Biochemist: An aspartate on a helix, right beside a phenylalanine, marks our site on small ribosomal subunit protein bS18 from Desulfomicrobiaceae. The binder is a nanobody, numbered sequentially rather than by an antibody scheme.

The target sequence is: MSQPKRKFTPRKKFCRFCDNPELPLNYKNPDVLADFITERGKIIASRVTGTCAKHQRALTREIKRARQMALLYYTATHSTDVLKKSKI

The starting nanobody is: QVQLVESGGGLVQAGGSLRLSCAASGRTSLIMKIGWFRQAPGKEREFVAAISWISGRTYYADSVKGRFTISRDNAKNTVYLQMNSLKPEDTAVYYCAADLNGSSTRDFEINMNYWGQGTQVTVSS

Structure prediction before any mutation:
Amino acid sequence: MSQPKRKFTPRKKFCRFCDNPELPLNYKNPDVLADFITERGKIIASRVTGTCAKHQRALTREIKRARQMALLYYTATHSTDVLKKSKI
Amino acid sequence: QVQLVESGGGLVQAGGSLRLSCAASGRTSLIMKIGWFRQAPGKEREFVAAISWISGRTYYADSVKGRFTISRDNAKNTVYLQMNSLKPEDTAVYYCAADLNGSSTRDFEINMNYWGQGTQVTVSS
């Protein structure tokens, strides 16, 4: 019934937020958050990014907060369109 | 902990094309963006183009939009700059650089952590 699992030796993956504690993970820094969102505005999976489970939850929370504060769009057709301009 | 090696520079006639490569090695999983910058003699280094390592989102200086295309080959950890319709004013040393800080597009050069040694591009009239 169960499929045989591939033997998987995890490559040394480093969560960027664990390895660089100065990397801002909050809604007030939407430029960082935008790098973890696809062109269509979907949050990129942790298996693709290497983000650990703790930071993936924080990332998801902060992206949702940034969207609610109108600092990020929910969808985009181009990378520059994901960020809402906040100029006065 | 990140090393960047540019290649593909050379001499080309105006209107011609050239493709630059930037090969990244080391702890490339830390990279947020790779960018291309250029410095002409007697001028300040200026931003050309950047690509997000993760999302693939691209950014261009106004002076190169429509002529230059940045891309990434995930399998090779390499970023390319395809330069078309080259002009003599594109003559410069071209550098690739890596951002580990998630820099704003407005502050790319200030926040680049690692730089390559550069490759010369010369566009003759």
């Amino acid at each position: 019934m169960s499929q045989p699992k591939r033997k998987f030796t995890p490559r040394k993956k480093f969560c960027r937020f664990c390895d660089n504690p100065e990397l801002p993970l909050n809604y007030k820094n939407p430029d960082v958050l935008a790098d973890f969102i696809t062109e269509r505005g979907k949050i990129i999976a942790s298996r693709v990014t290497g983000t650990c489970a703790k930071h993936q939850r924080a990332l998801t929370r902060e992206i949702k907060r940034a969207r609610q504060m109108a600092l990020l769009y929910y969808t985009a057709t181009h990378s520059t369109d994901v960020l809402k301009k906040s100029k006065i | 902990q990140v090393q960047l090696v540019e290649s593909g520079g050379g001499l080309v006639q105006a209107g011609g094309s050239l493709r630059l490569s930037c090969a990244a090695s080391g702890r490339t999983s830390l990279i947020m963006k790779i960018g291309w910058f250029r410095q002409a003699p007697g001028k300040e280094r200026e931003f050309v183009a950047a690509i997000s390592w993760i999302s693939g989102r691209t950014y261009y200086a106004d002076s190169v939009k429509g002529r230059f295309t940045i891309s990434r080959d995930n399998a090779k950890n390499t970023v390319y700059l395809q330069m078309n319709s080259l002009k003599p004013e594109d003559t410069a040393v071209y550098y690739c650089a890596a951002d580990l800080n998630g820099s704003s597009t407005r502050d790319f050069e200030i926040n680049m952590n690692y730089w390559g040694q550069g490759t010369q591009v010369t566009v003759s009239s």

How do they meet?

Structural biologist: That aspartate, target D35, forms a salt bridge with binder K33 and a hydrogen bond with binder S52. The nanobody's M32 and I54 rest against target F36, while CDR1 runs past target R16 and D19. Every structure and every shift in binding here comes from computation, with no measurement to confirm it.

Biochemist: With that as the baseline, what does S52I/R57E in CDR2 do?

Structural biologist: It underperforms badly in silico. Binder S52 loses the hydroxyl that bonds to target D35, and R57, which bonds to the target backbone at A34, I37 and T38, reverses its charge. No reliable binding arrangement emerges, and either mutation could be responsible.

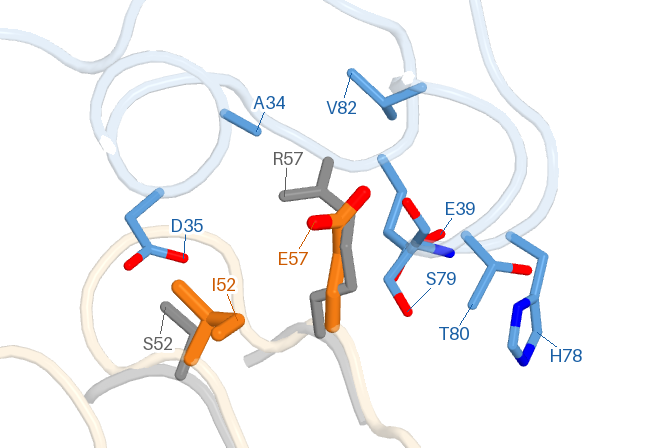
S52I/R57E is laid onto the baseline pose near target A34, D35 and V82, with old side chains gray, new ones orange and target residues blue. Dashes in these pictures mark polar contacts in a single prediction; the text counts only contacts that most of the models share.

Biochemist: And S52Y alone?

Structural biologist: Predicted affinity is lower. Tyrosine keeps a hydroxyl, but probably holds it too far out to replace serine's bond to target D35. The complex is too uncertain to check that.

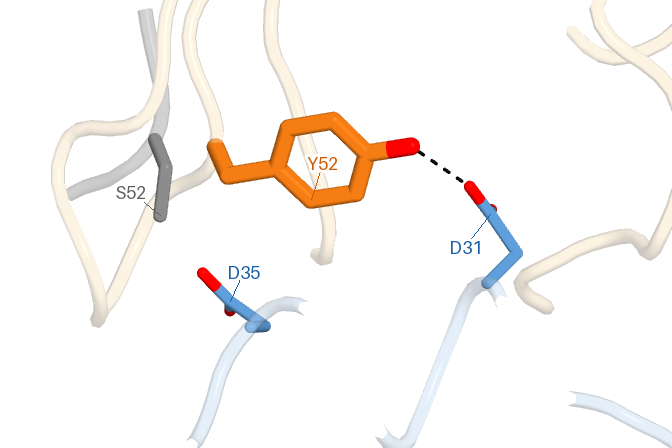
S52Y is shown with target D31 and D35.

Biochemist: What about S29Y in CDR1?

Structural biologist: This candidate outperforms by a wide margin in silico and becomes the baseline. Tyrosine keeps serine's backbone hydrogen bond to target R16, lies against target F14 and D19, and hydrogen bonds to D19. It seems to reach surface that serine cannot. Elsewhere, new contacts include binder M32 with target L23 and binder N101 with target N20, though R57 releases target T38.

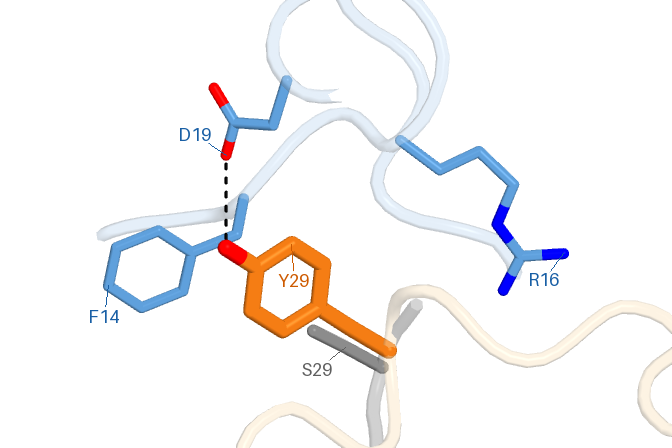
S29Y appears beside target F14, R16 and D19.

Biochemist: Back in CDR2, how does R57N fare?

Structural biologist: Its predicted affinity is much lower. Arginine bonds to the target backbone at A34 and I37 and touches target S79. Asparagine can donate hydrogen bonds too, but may be too short, and the nanobody has no convincing placement.

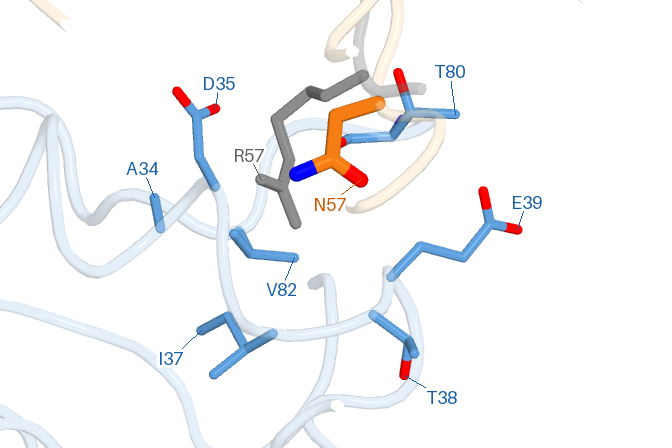
R57N is shown with target A34, I37 and T38.

Biochemist: And R57T?

Structural biologist: It also underperforms heavily in silico, again without a dependable complex. Short, branched threonine presumably cannot reach the backbone carbonyls available to arginine's long, flexible side chain.

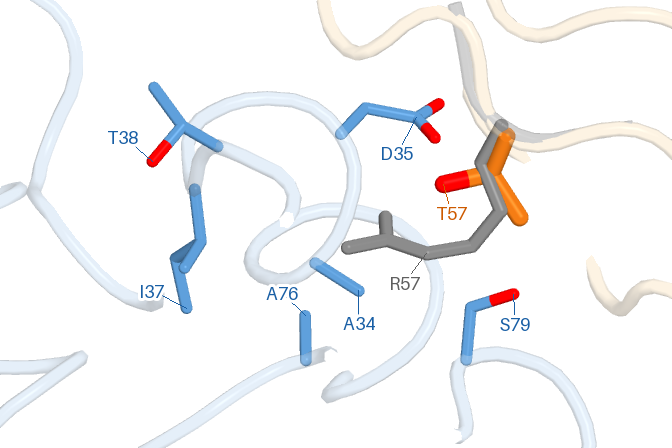
R57T is overlaid on the baseline pose near target A34, I37 and S79.

Biochemist: What happens with K33R/S103T, spanning CDR1 and CDR3?

Structural biologist: Predicted affinity is higher, and both mutations enter the baseline. Binder R33 retains the salt bridge to target D35 and adds a bond to the target's D31 backbone, plausibly because its broad guanidinium can serve both. Binder S103 only grazes target D31, whereas T103 sits against target P24. Binder T105 also settles against D31. The two mutations' contributions can't be separated.

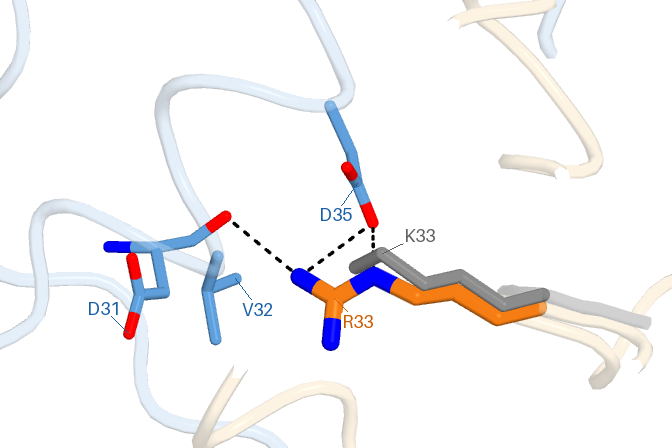
K33R is drawn with target D31, V32 and D35.

Biochemist: How about Y29S/L100V, in the same two loops?

Structural biologist: That candidate sharply underperforms in silico. Serine still contacts target F14 and holds its backbone bond to target R16, but loses D19. Binder V100 preserves leucine's backbone bond to target N20. Given the earlier S29Y result, I suspect the reversion, although valine may contribute.

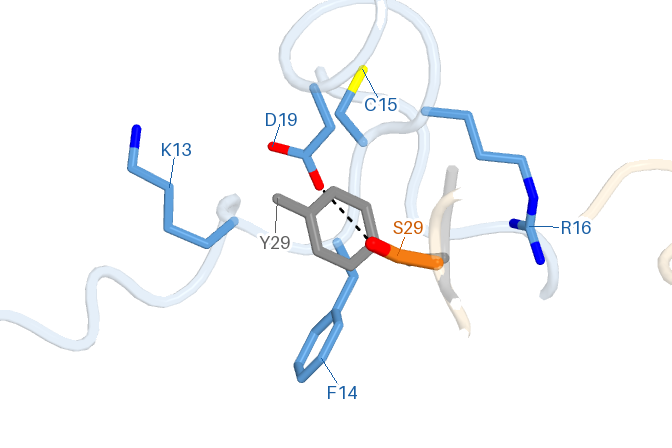
Y29S appears with target F14, R16 and D19.

Biochemist: What does S55A do in CDR2?

Structural biologist: It lowers predicted affinity. Alanine touches target D35 just as serine does, but neighbouring binder S52 loses its hydrogen bond to that aspartate. Despite contacts gained elsewhere, removing the hydroxyl may unsettle this polar patch.

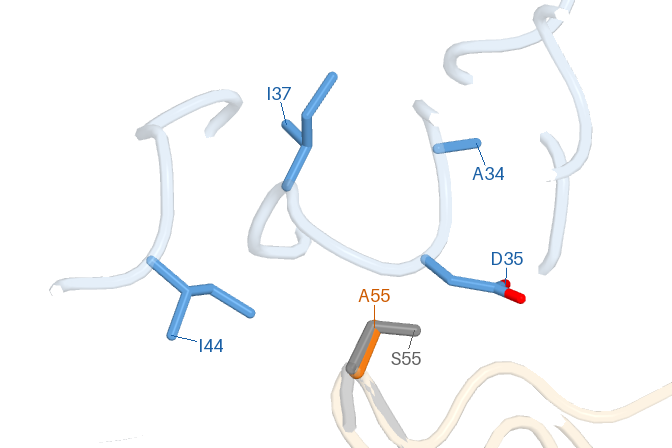
S55A is shown near target A34, D35 and I37.

Biochemist: And Y29F, which removes only a hydroxyl?

Structural biologist: Predicted affinity is far lower. Phenylalanine keeps the contact with target F14 and the backbone bond to target R16, but the hydrogen bond to target D19 disappears, along with packing against D19 and R16. The hydroxyl probably anchors the ring in place.

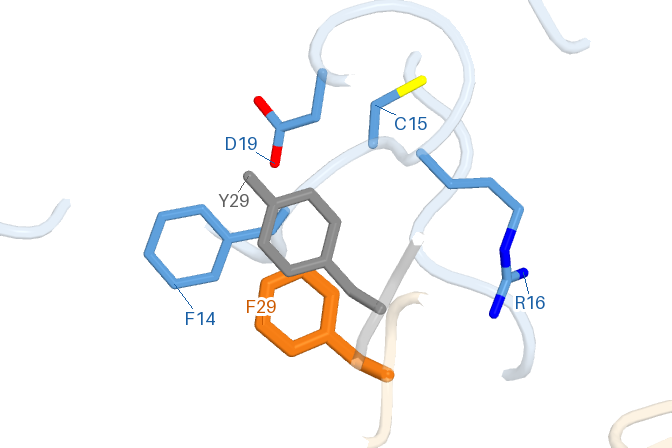
Y29F is drawn beside target F14, R16 and D19.

Biochemist: What of R57P/G102R, in CDR2 and CDR3?

Structural biologist: In silico it underperforms severely, and its placement is unresolved. Proline cannot donate arginine's hydrogen bonds to the target backbone at A34 and I37. Binder G102 just brushes target D31 and V32, where arginine may not fit. Either change could also distort its loop.

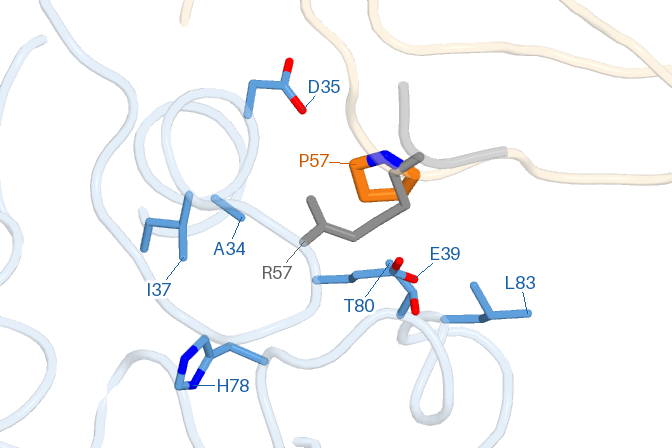
R57P is laid onto the baseline pose near target A34, D35 and I37.

Biochemist: How does Y29Q compare?

Structural biologist: Its predicted affinity is much lower than the baseline's. Glutamine keeps the target F14 contact and the backbone bond to target R16, yet misses D19 despite being polar. Taken with serine and phenylalanine, this suggests the position needs ring and hydroxyl together.

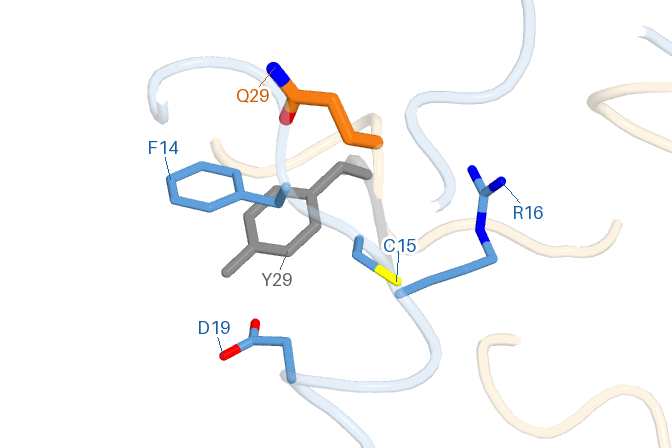
Y29Q is shown with target F14, R16 and D19.

Biochemist: And S55N?

Structural biologist: It outperforms in silico and is carried into the baseline. Asparagine still rests on target D35 and adds hydrogen bonds to the target backbone at A34, D35 and I37. Its amide apparently reaches groups that serine falls short of and alanine cannot bond to. Binder G102 also gains a backbone-to-backbone bond with target V32, while binder R57 gives up target I37.

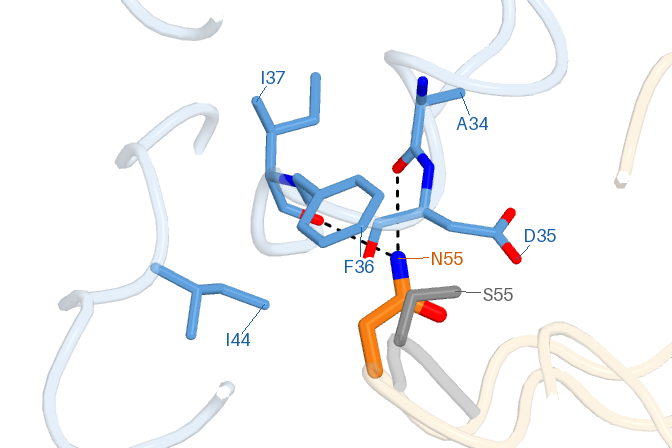
S55N appears among target A34, D35, F36 and I37.

Biochemist: Next door, what does I54V do?

Structural biologist: Predicted affinity drops steeply. Valine, one carbon smaller, still meets target D35 and F36 but no longer reaches target R16. The backbone of target V32 and K85 also loses its bonds from CDR3, so isoleucine may help seat the whole nanobody.

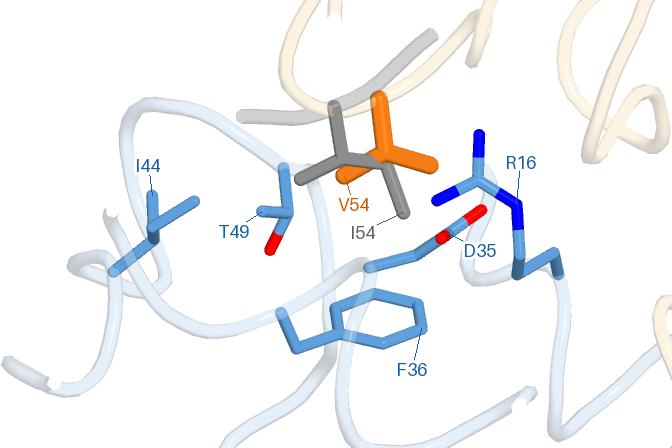
I54V is drawn with target R16, D35 and F36.

Biochemist: What about G102H/R106M in CDR3?

Structural biologist: This candidate underperforms greatly in silico, with no trustworthy docked structure. In the baseline, binder G102 and R106 bond to the target backbone at V32 and K85, respectively. Histidine may obstruct glycine's close approach, and methionine lacks arginine's side-chain donors, but the pair doesn't show which matters.

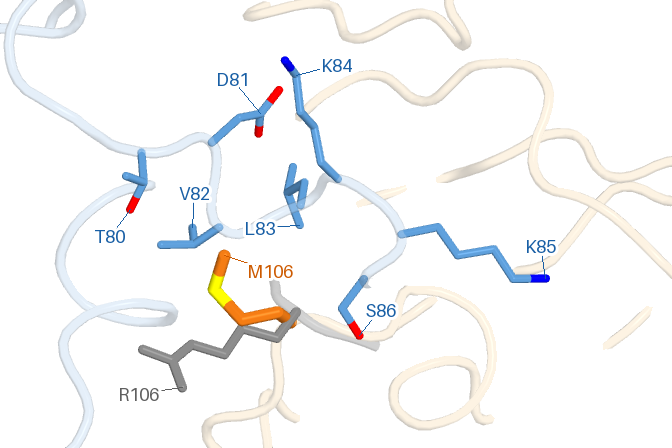
R106M is shown near target L83, K84 and K85.

Biochemist: And L100I?

Structural biologist: Predicted affinity is essentially unchanged, so the baseline keeps leucine. Both residues bond to target N20 through their own backbone, which may explain the tolerance. Binder Y29 gains contact with target C15, while binder G102 loses its bond to target V32.

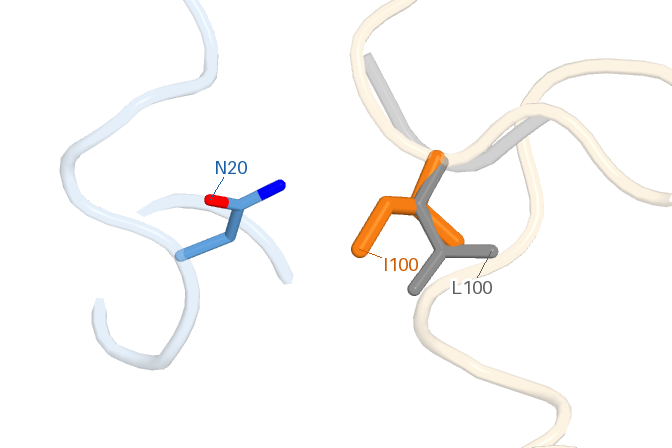
L100I appears beside target N20.

Biochemist: How does I54Y/R57F, with two aromatics in CDR2, fare?

Structural biologist: It falls far below the baseline in predicted affinity, and no clear binding mode appears. Tyrosine may be too bulky for isoleucine's place against target R16, D35 and F36. Phenylalanine cannot reproduce arginine's bond to the target's A34 backbone. Both remain suspects.

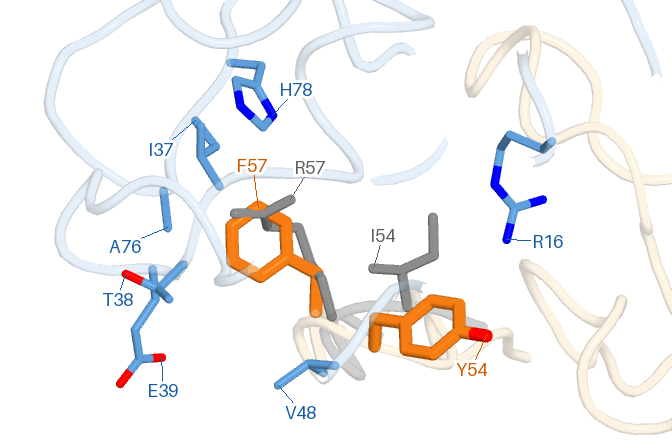
I54Y/R57F is drawn with target R16, I37, T38 and E39.

Biochemist: What does the charge reversal R106D do?

Structural biologist: It roughly ties in silico, and arginine stays. A hydrogen bond to the backbone of target K85 becomes a salt bridge with that lysine. Binder R57 and T105 gain bonds to target T80 and K85, respectively, so the contacts alone don't explain the tie.

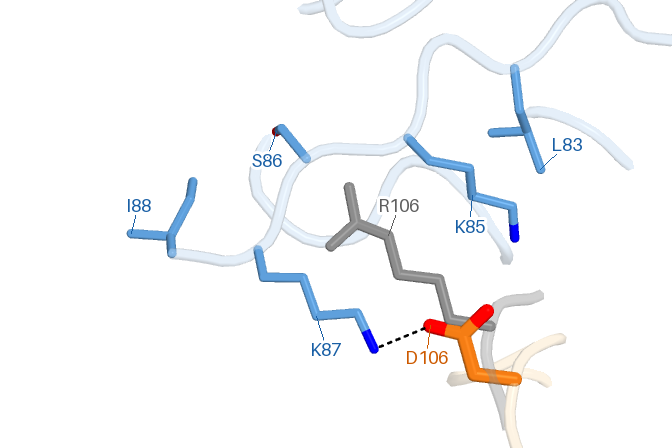
R106D is shown with target L83, K85 and K87.

Biochemist: And L30K in CDR1?

Structural biologist: Predicted affinity is much lower. Leucine lies against target R16 and D19, whereas lysine hardly meets either. Binder R27 also loses its salt bridge to D19, and binder Y29 its hydrogen bond. Lost packing and repulsion from R16 may outweigh any attraction to the aspartate.

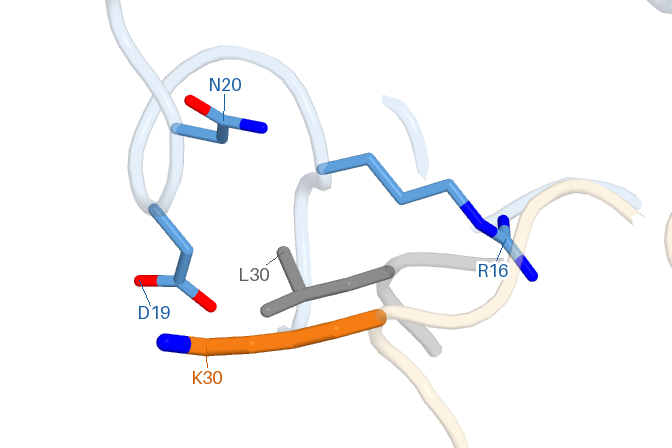
L30K appears near target R16, D19 and N20.

Biochemist: Which design comes out best overall?

Structural biologist: The one carrying S29Y/K33R/S55N/S103T. Its predicted affinity is far higher than the starting nanobody's, and its interface is modelled with confidence.

Its sequence is: QVQLVESGGGLVQAGGSLRLSCAASGRTYLIMRIGWFRQAPGKEREFVAAISWINGRTYYADSVKGRFTISRDNAKNTVYLQMNSLKPEDTAVYYCAADLNGTSTRDFEINMNYWGQGTQVTVSS

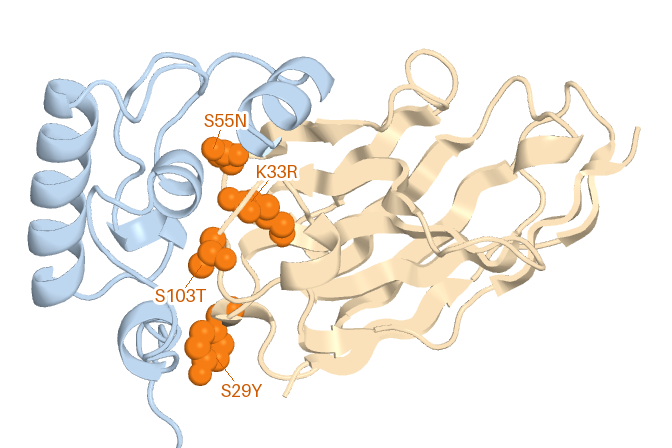
The whole final complex is shown with the target pale blue, the binder pale orange and the side chains changed from the start as orange spheres.

Biochemist: So what does this target want from a binder?

Structural biologist: The predictions favor a grip on two patches. At target F14, R16 and D19, they favor tyrosine at binder position 29 for both packing and hydrogen bonding, supported by nonpolar L30 and the salt bridge from R27.

Around target D35, they favor hydrogen bond donors of suitable length on the binder: R33 and small S52 for the carboxylate, N55 and long R57 for the nearby backbone. Binder M32 and I54 supply hydrophobic cover for target F36. In CDR3, binder T103 meets target P24, and glycine looks safest at 102, though neither position is varied alone. Binder positions 100 and 106 tolerate isoleucine and aspartate, respectively.

The predictions disfavor stripping the binder's Y29 of its ring or hydroxyl, putting lysine at 30, adding bulk at 52, trimming I54, removing polarity at 55, or replacing R57.